# Side-chain replacements in a nanobody against a LytR/AlgR response regulator

The target was a LytR/AlgR family response regulator transcription factor from Alteromonadales, possibly a single domain of it: MREVELKTITLKGDNKNDEINAAPHHILFIKSSDNYCEITIQEGASTSRKLLRVSLSGLLKQLPEKTIILRCHRSYAVNLQNIQHYSGNAGGLQLSLHTIDIKIPVSRSYVKVIKDALSLIPKSC

The binder was a nanobody (VHH), which started as: QVQLQESGGGLVQAGGSLRLSCAVSGISLDDFYMYWYRQAPGKQRELVAIIFEGNITLYADSAKGRFTISRDNTKNTVYLQMDNLKPEDTAVYYCNARILGERYWGQGTQVTVSS

Structure prediction before any mutation:
Amino acid sequence: MREVELKTITLKGDNKNDEINAAPHHILFIKSSDNYCEITIQEGASTSRKLLRVSLSGLLKQLPEKTIILRCHRSYAVNLQNIQHYSGNAGGLQLSLHTIDIKIPVSRSYVKVIKDALSLIPKSC
Amino acid sequence: QVQLQESGGGLVQAGGSLRLSCAVSGISLDDFYMYWYRQAPGKQRELVAIIFEGNITLYADSAKGRFTISRDNTKNTVYLQMDNLKPEDTAVYYCNARILGERYWGQGTQVTVSS
Repeated sequence: MREVELKTITLKGDNKNDEINAAPHHILFIKSSDNYCEITIQEGASTSRKLLRVSLSGLLKQLPEKTIILRCHRSYAVNLQNIQHYSGNAGGLQLSLHTIDIKIPVSRSYVKVIKDALSLIPKSC
Repeated sequence: QVQLQESGGGLVQAGGSLRLSCAVSGISLDDFYMYWYRQAPGKQRELVAIIFEGNITLYADSAKGRFTISRDNTKNTVYLQMDNLKPEDTAVYYCNARILGERYWGQGTQVTVSS
């Protein structure tokens, strides 16, 4: 097993020199607002947040296919490997993550796709 | 307008391989999540594989390591490569296109695996 120096990739924003480096499997979730994506990344026992001027769709297209990071809301994408459990409410689902005490919303229109995806992740993913 | 047509099914010996194709017209594959389902005689239709945007793929436990979903956007076609086939893989295989709120099905293609 390779040590923590896992493969990182360069994620690029819309502007020249706007880029960040991240190991895709350490990304917990992505929140978009206006012109930016805020990428929350697991770093050992803590998390970091990185900003990139890019649309959520534009960012997701840059991720490797092995990374199960799916849009679950017009403003959120989540790494399904980190989901502890989910619960429903009037707005859809709320996803709980293993490593951070934050709820990620799943809007009504994404509920079926997210449930289908979770049904194919056989363990606590 | 939207049409999905499966092909590539047939009779194959256990341990063999088949490649199913799902030709799609009336929509662009870039806009949809593409699914393969199967339905064996006397059983409920079950999800086999999904391919998401960015070519992210997920598989049912029964398919992992043996089946591969893929797509070719230039041919607007989704594939299911099935290797090391077993008699329990015998089923009608359906492709399915899902966008938010909409869902389209093909007519299915029969796969029969003899022992």

Residues are numbered sequentially along each chain, not by an antibody scheme. All structures and binding effects described here were computed, not measured.

The site combined a helical stretch of the target, from Tyr110 to Leu120, with neighbouring loop and strand residues, including Glu65, Ile68 and Leu70. Along the helix, nonpolar Val113, Ala117 and Leu120 lay beside charged Lys112 and Asp116. The nanobody's CDR1 and CDR3 met the helix, framework Leu47 touched target Leu120, and CDR2 reached across both parts of the site. Each step was made on the baseline, the best design up to that point, and compared with it.

## 1. L58F and R98L

The L58F/R98L variant's predicted affinity was far lower than that of the starting design, which remained the baseline. Leu58 in CDR2 had packed against target Ile68, Ala117 and Leu120, and Arg98 in CDR3 against target Lys112 and Val113. The variant could not be placed reliably on the target, so its contacts were unknown and neither replacement could be singled out.

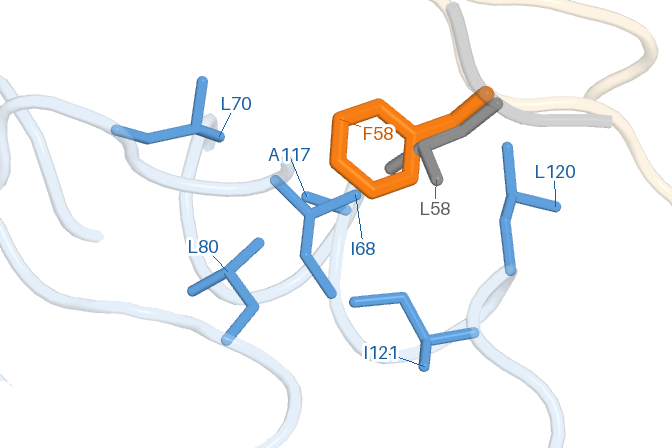
L58F beside target Ile68, Ala117 and Leu120, with the old side chain gray, the new one orange and target residues blue. In every panel, a dashed line is a polar contact in that particular model; the text counts only contacts that most of the models share.

## 2. R98Y

With R98Y alone, modelled binding rose, and the variant became the baseline. Tyr98 packed against target Lys112 and Val113, just as the arginine had. The partners were the same, so the benefit probably lay in the chemistry: a neutral aromatic ring can rest against a valine and the hydrocarbon part of a lysine without bringing two positive charges together.

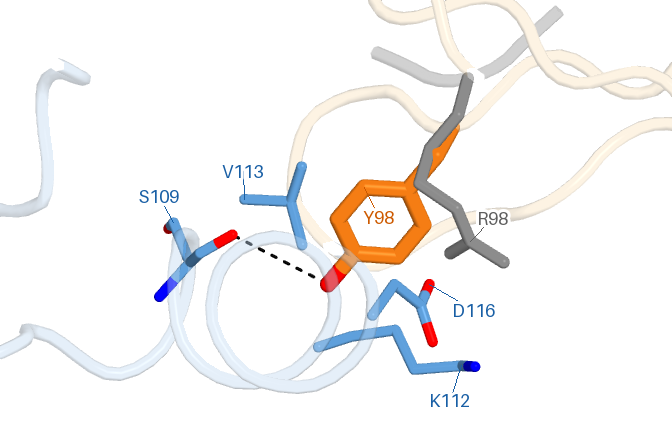
R98Y with target Ser109, Lys112, Val113 and Asp116.

## 3. Y35E, I50L and Y59R

The Y35E/I50L/Y59R variant was predicted to lose affinity and was set aside. Tyr35 in CDR1 had hydrogen-bonded to target Asp116. Glu35 instead put a negative charge beside that carboxylate, a likely source of the loss. In CDR2, Leu50 kept the isoleucine's contacts and added target Ala117, while position 59 only grazed target Leu120 before and after. Other shifts, including a new salt bridge from binder Arg103 to target Asp116, did not compensate.

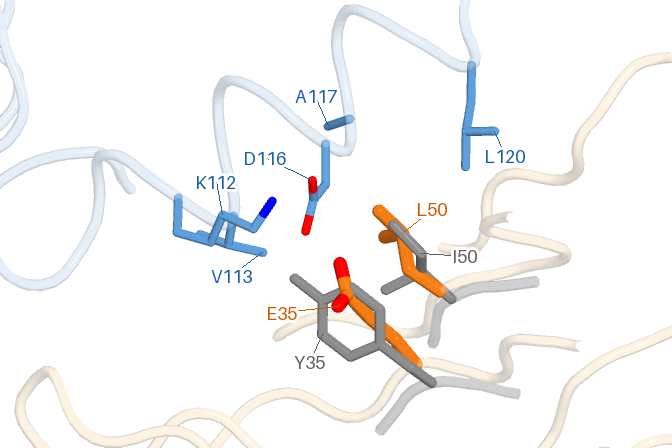
I50L and Y35E near target Lys112, Asp116, Ala117 and Leu120.

## 4. E53A and R103K

Upon E53A and R103K, the complex was predicted to form less readily, and the baseline stood. Glu53 in CDR2 had lightly touched target Leu60 and Arg71, whereas alanine made no lasting contact. Lys103 in CDR3 only brushed target Lys112, easing the arginine's close approach to a like charge. Losing a weak attraction to target Arg71 may have outweighed that relief, though such faint contacts explained little.

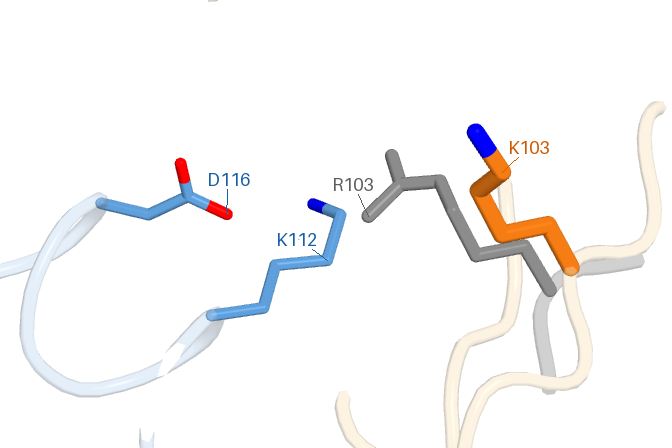
R103K with target Lys112 and Asp116.

## 5. Y33F and L58T

What Y33F and L58T did was sharply reduce predicted binding, so neither was kept. Tyr33 in CDR1 had rested on target Val113, and Leu58 in this baseline touched target Ile121 as well as its earlier partners. No dependable binding arrangement emerged. Small, polar threonine would probably cover that nonpolar patch poorly, but the missing hydroxyl at position 33 could also have mattered.

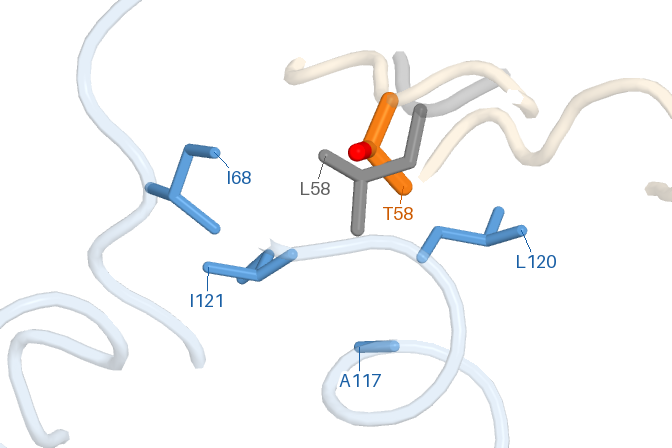
L58T among target Ile68, Ala117, Leu120 and Ile121.

## 6. L58F, Y59Q and Y98Q

According to the prediction, L58F, Y59Q and Y98Q made the binder much worse at holding the target, and all were discarded. The model gave no trustworthy complex. Tyr59 had hardly touched the target, so the likelier causes were the bulkier ring at position 58 and the loss of the ring that had lain against target Lys112 and Val113.

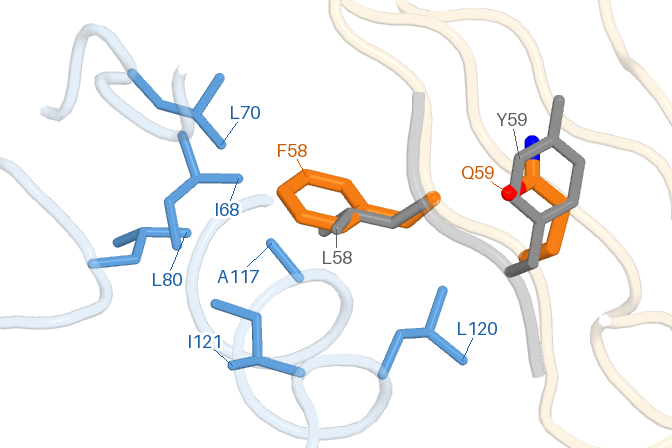
L58F and Y59Q near target Ile68, Leu70, Leu120 and Ile121.

## 7. Y35R and L58M

The Y35R/L58M variant's computed affinity fell far below the baseline's, and it was dropped. Its position on the target was uncertain. Arginine might in principle pair with target Asp116, the partner of Tyr35, but would also bring positive charge near target Lys112. Methionine kept position 58 nonpolar while giving up leucine's branched shape. Either could have upset the fit.

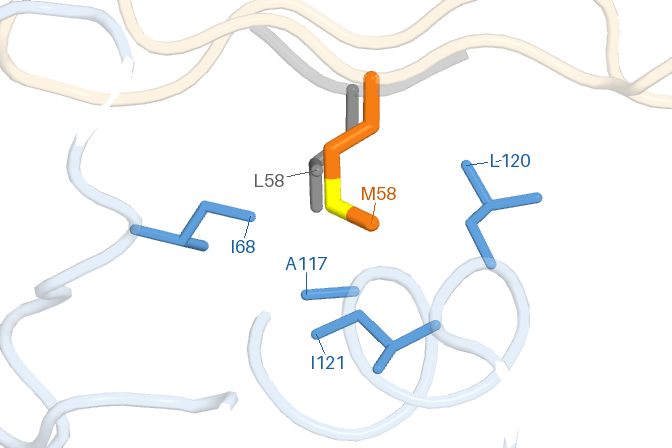
L58M among target Ile68, Ala117, Leu120 and Ile121.

## 8. T57R and I99S

With T57R and I99S, modelled binding rose, and both entered the baseline. Thr57 in CDR2 had scarcely reached target Glu65, whereas the longer, positive arginine formed a salt bridge with it. Position 99 in CDR3 made no consistent contact in either form. Elsewhere, binder Arg103 gained packing against target Lys112, and binder Ile56 lost it against target Ile68. The salt bridge was the most plausible benefit, although T57R was not tested alone.

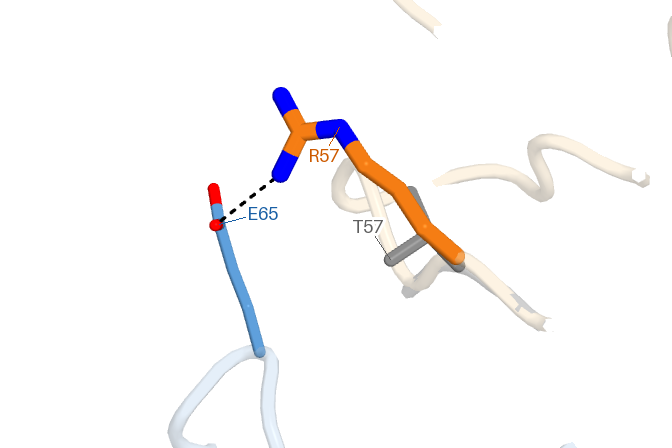
T57R with target Glu65.

## 9. D30S, N55G and I56Q

The D30S/N55G/I56Q variant was expected to lose affinity and was not retained. Position 30 in CDR1 stayed clear of the target. In CDR2, Gly55 gave up most of the asparagine's packing against target Glu65. Ile56 had packed against target Glu65 and Leu70, while Gln56 packed against target Thr67 and Leu70 and hydrogen-bonded to the backbone of target Leu60 and Ile69. Those bonds may have been too little to repay the lost packing and glycine's added flexibility.

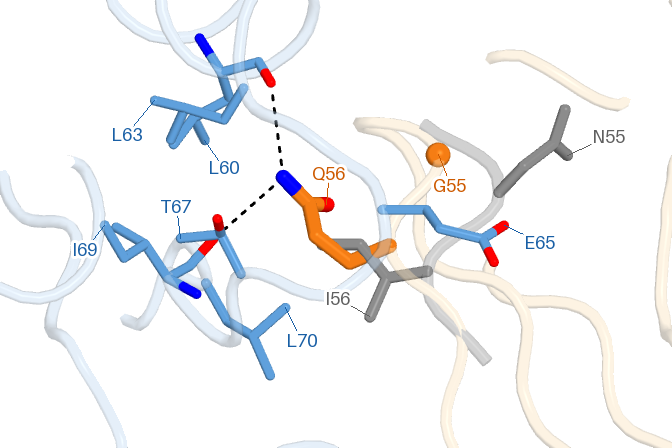
I56Q and N55G near target Leu60, Glu65, Thr67, Ile69 and Leu70.

## 10. D31Q, L100D and R103K

Upon D31Q, L100D and R103K, the complex was predicted to form more readily, and all three were carried forward. Position 31 in CDR1 had no regular partner before or after. In CDR3, Asp100 packed against target Ser109, which the leucine had only skimmed, and Lys103 drew back from target Lys112. A polar neighbour for the serine and less repulsion could both have helped. R103K had also appeared in the weaker variant of step 4, so its own effect remained unresolved.

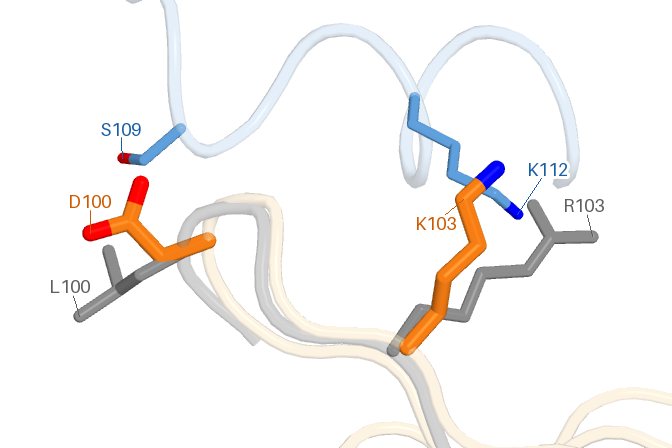
R103K and L100D with target Ser109 and Lys112.

## 11. F32E and M34V

What F32E and M34V did was greatly weaken predicted binding, leaving the baseline in place. Neither CDR1 position held a steady contact with the target, before or after. Binder Asp100 lost its packing against target Ser109, and binder Glu53 gained a hydrogen bond to target Ser57. The damage was presumably indirect, perhaps through the shape of the loops.

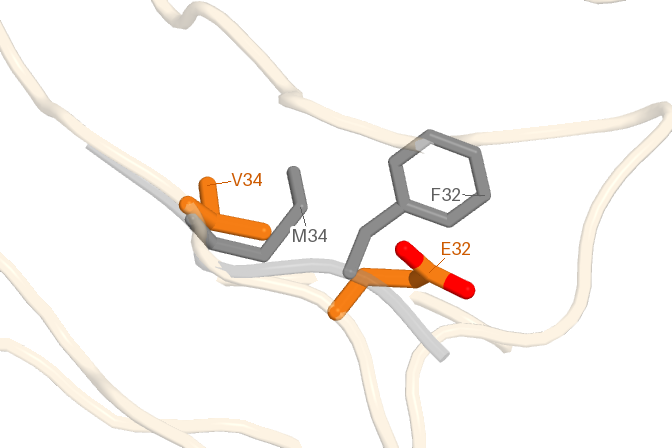
F32E and M34V, with the old binder laid onto the new pose and no target residue close enough to be drawn.

## 12. L29D and I56T

According to the prediction, L29D and I56T made the binder about as good at holding the target as before, so the baseline stayed. Position 29 in CDR1 remained out of contact. Thr56 kept the packing against target Leu70 and traded that against target Glu65 for a hydrogen bond to the backbone of target Thr67. Binder Glu53 also gained a salt bridge to target Arg71 and a hydrogen bond to target Ser57, with no net benefit.

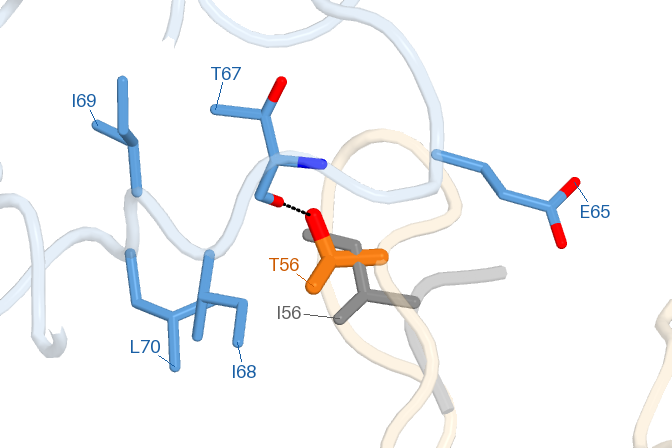
I56T near target Glu65, Thr67 and Leu70.

## 13. L58F and Y98H

The L58F/Y98H variant's predicted affinity was far lower than the baseline's, and it was passed over. Leu58 had occupied its nonpolar patch, and Tyr98 by now packed only against target Lys112. As in the earlier L58F variants, no convincing complex was found. That recurrence cast suspicion on phenylalanine, though the smaller, more polar histidine may have contributed.

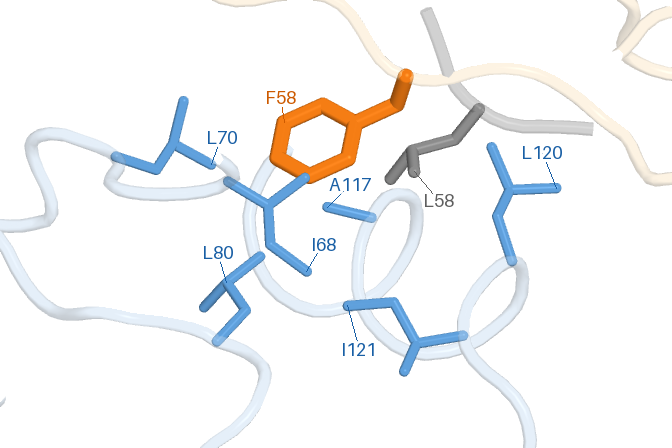
L58F among target Ile68, Leu70, Ala117, Leu120 and Ile121.

## 14. I56T

With I56T alone, modelled binding held roughly steady, and the baseline kept its isoleucine. Thr56 again packed against target Leu70 and bonded to the backbone of target Thr67, while binder Glu53 again engaged target Ser57 and Arg71. The new polar contacts apparently just balanced the packing lost against target Glu65. The match with step 12 suggested that L29D had mattered little.

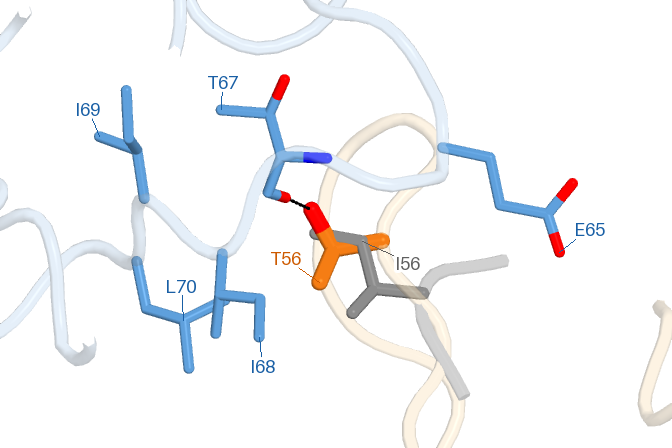
I56T with target Glu65, Thr67, Ile68, Ile69 and Leu70.

## 15. I50T and L58F

The I50T/L58F variant was predicted to lose much of its affinity and was not adopted. Ile50 had packed against target Asp116 and Leu120, but the smaller threonine retained only a faint touch on the latter. Phe58 kept all the leucine's partners and added target Leu70. Touching more residues evidently did not ensure a better fit, and the ring may have crowded the patch while position 50 left a gap.

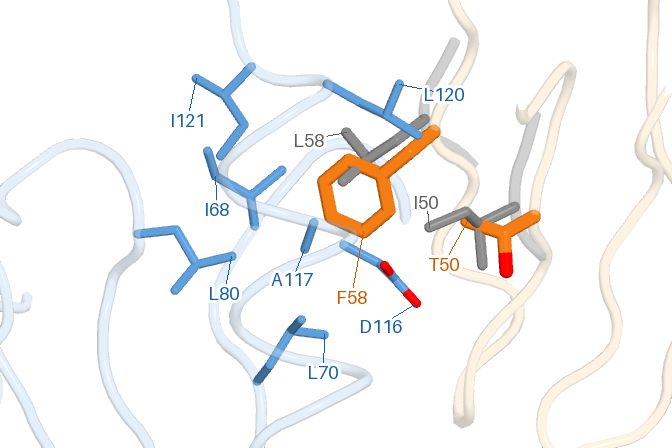
L58F and I50T near target Ile68, Leu70, Asp116 and Leu120.

## 16. I50L and R57Y

Upon I50L and R57Y, the complex was predicted to form far less readily, so the baseline was unchanged. Neutral Tyr57 could not reproduce the salt bridge to target Glu65 and made only passing contact. Leu50 lost target Asp116 and almost let go of target Leu120. Since leucine had packed there in step 3, its poor fit here probably depended on context.

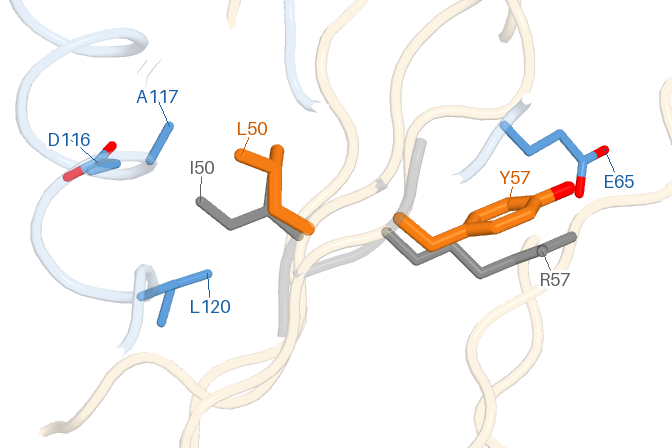
I50L and R57Y near target Glu65, Asp116 and Leu120.

## 17. F32E

What F32E did on its own was severely reduce predicted binding, and Phe32 was retained. Neither side chain had a stable target contact, yet binder Asp100 again lost target Ser109. This replacement was therefore enough to produce a loss like that of step 11. The phenylalanine may support the binding loops, or the added negative charge may disturb them; the contacts did not settle this.

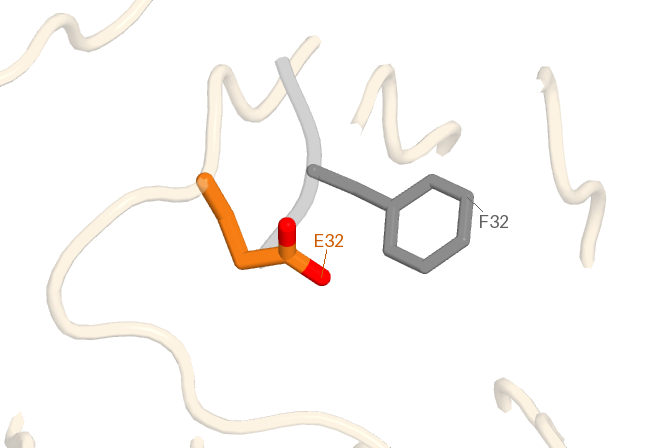
F32E, with no target residue close enough to be drawn.

## 18. Y35L

According to the prediction, Y35L made the binder far worse at holding the target, and it was rejected. In this baseline, Tyr35 hydrogen-bonded to both target Lys112 and Asp116 and packed against the aspartate. Leucine, shorter and without a hydroxyl, lost both bonds and barely reached the aspartate. Together with the glutamate and arginine variants, this suggested that the position needed tyrosine's reach and its neutral group able to both donate and accept hydrogen bonds.

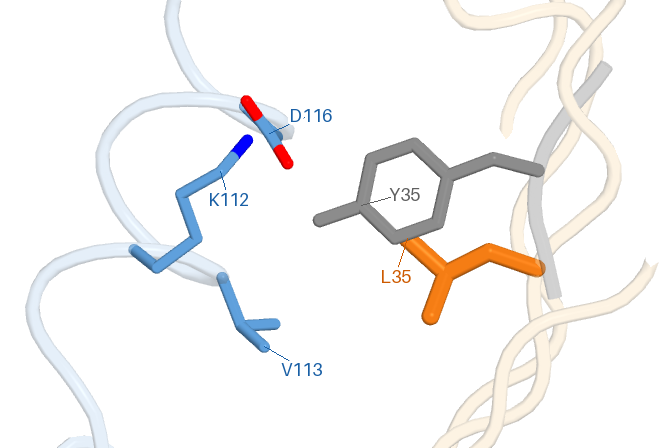
Y35L with target Lys112, Val113 and Asp116.

## The resulting design

The best design came from step 10 and carried D31Q, T57R, R98Y, I99S, L100D and R103K. Its predicted binding was far better than the starting design's, and its interface was modelled with confidence.

Its sequence was: QVQLQESGGGLVQAGGSLRLSCAVSGISLDQFYMYWYRQAPGKQRELVAIIFEGNIRLYADSAKGRFTISRDNTKNTVYLQMDNLKPEDTAVYYCNAYSDGEKYWGQGTQVTVSS

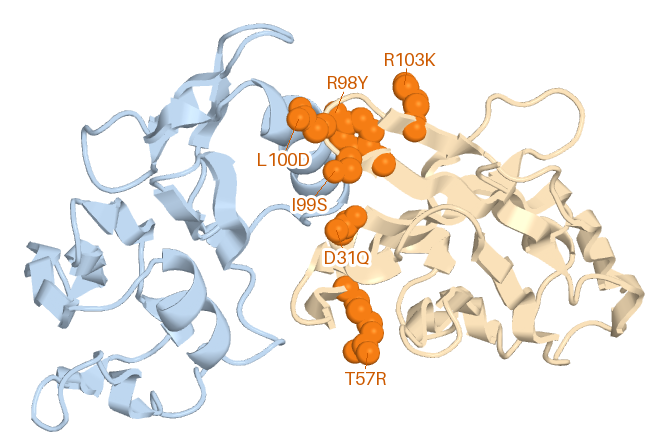
The whole final complex, with the target pale blue, the binder pale orange and side chains that differ from the start as orange spheres.

## What this target wants from a binder

The predictions favored a nonpolar centre, with binder Leu58 on target Ile68, Ala117, Leu120 and Ile121, and binder Ile50 on target Asp116 and Leu120. Every variant that altered either position was computed to bind worse, though each carried other replacements too. Binder Tyr33, Leu47 and Phe52 completed this surface.

Around that centre, the predictions favored tyrosine at binder position 35 to bond with target Lys112 and Asp116, and tyrosine over arginine at 98, beside target Lys112. With less certainty, they favored arginine at 57 to pair with target Glu65, and aspartate at 100 near target Ser109. Position 56 accepted either isoleucine or threonine against target Leu70.

They argued against placing like charges beside target Lys112 or Asp116, changing the size or shape of Leu58, and removing the hydrogen bonds of Tyr35. They also favored keeping binder Phe32, where glutamate was costly even without a direct target contact.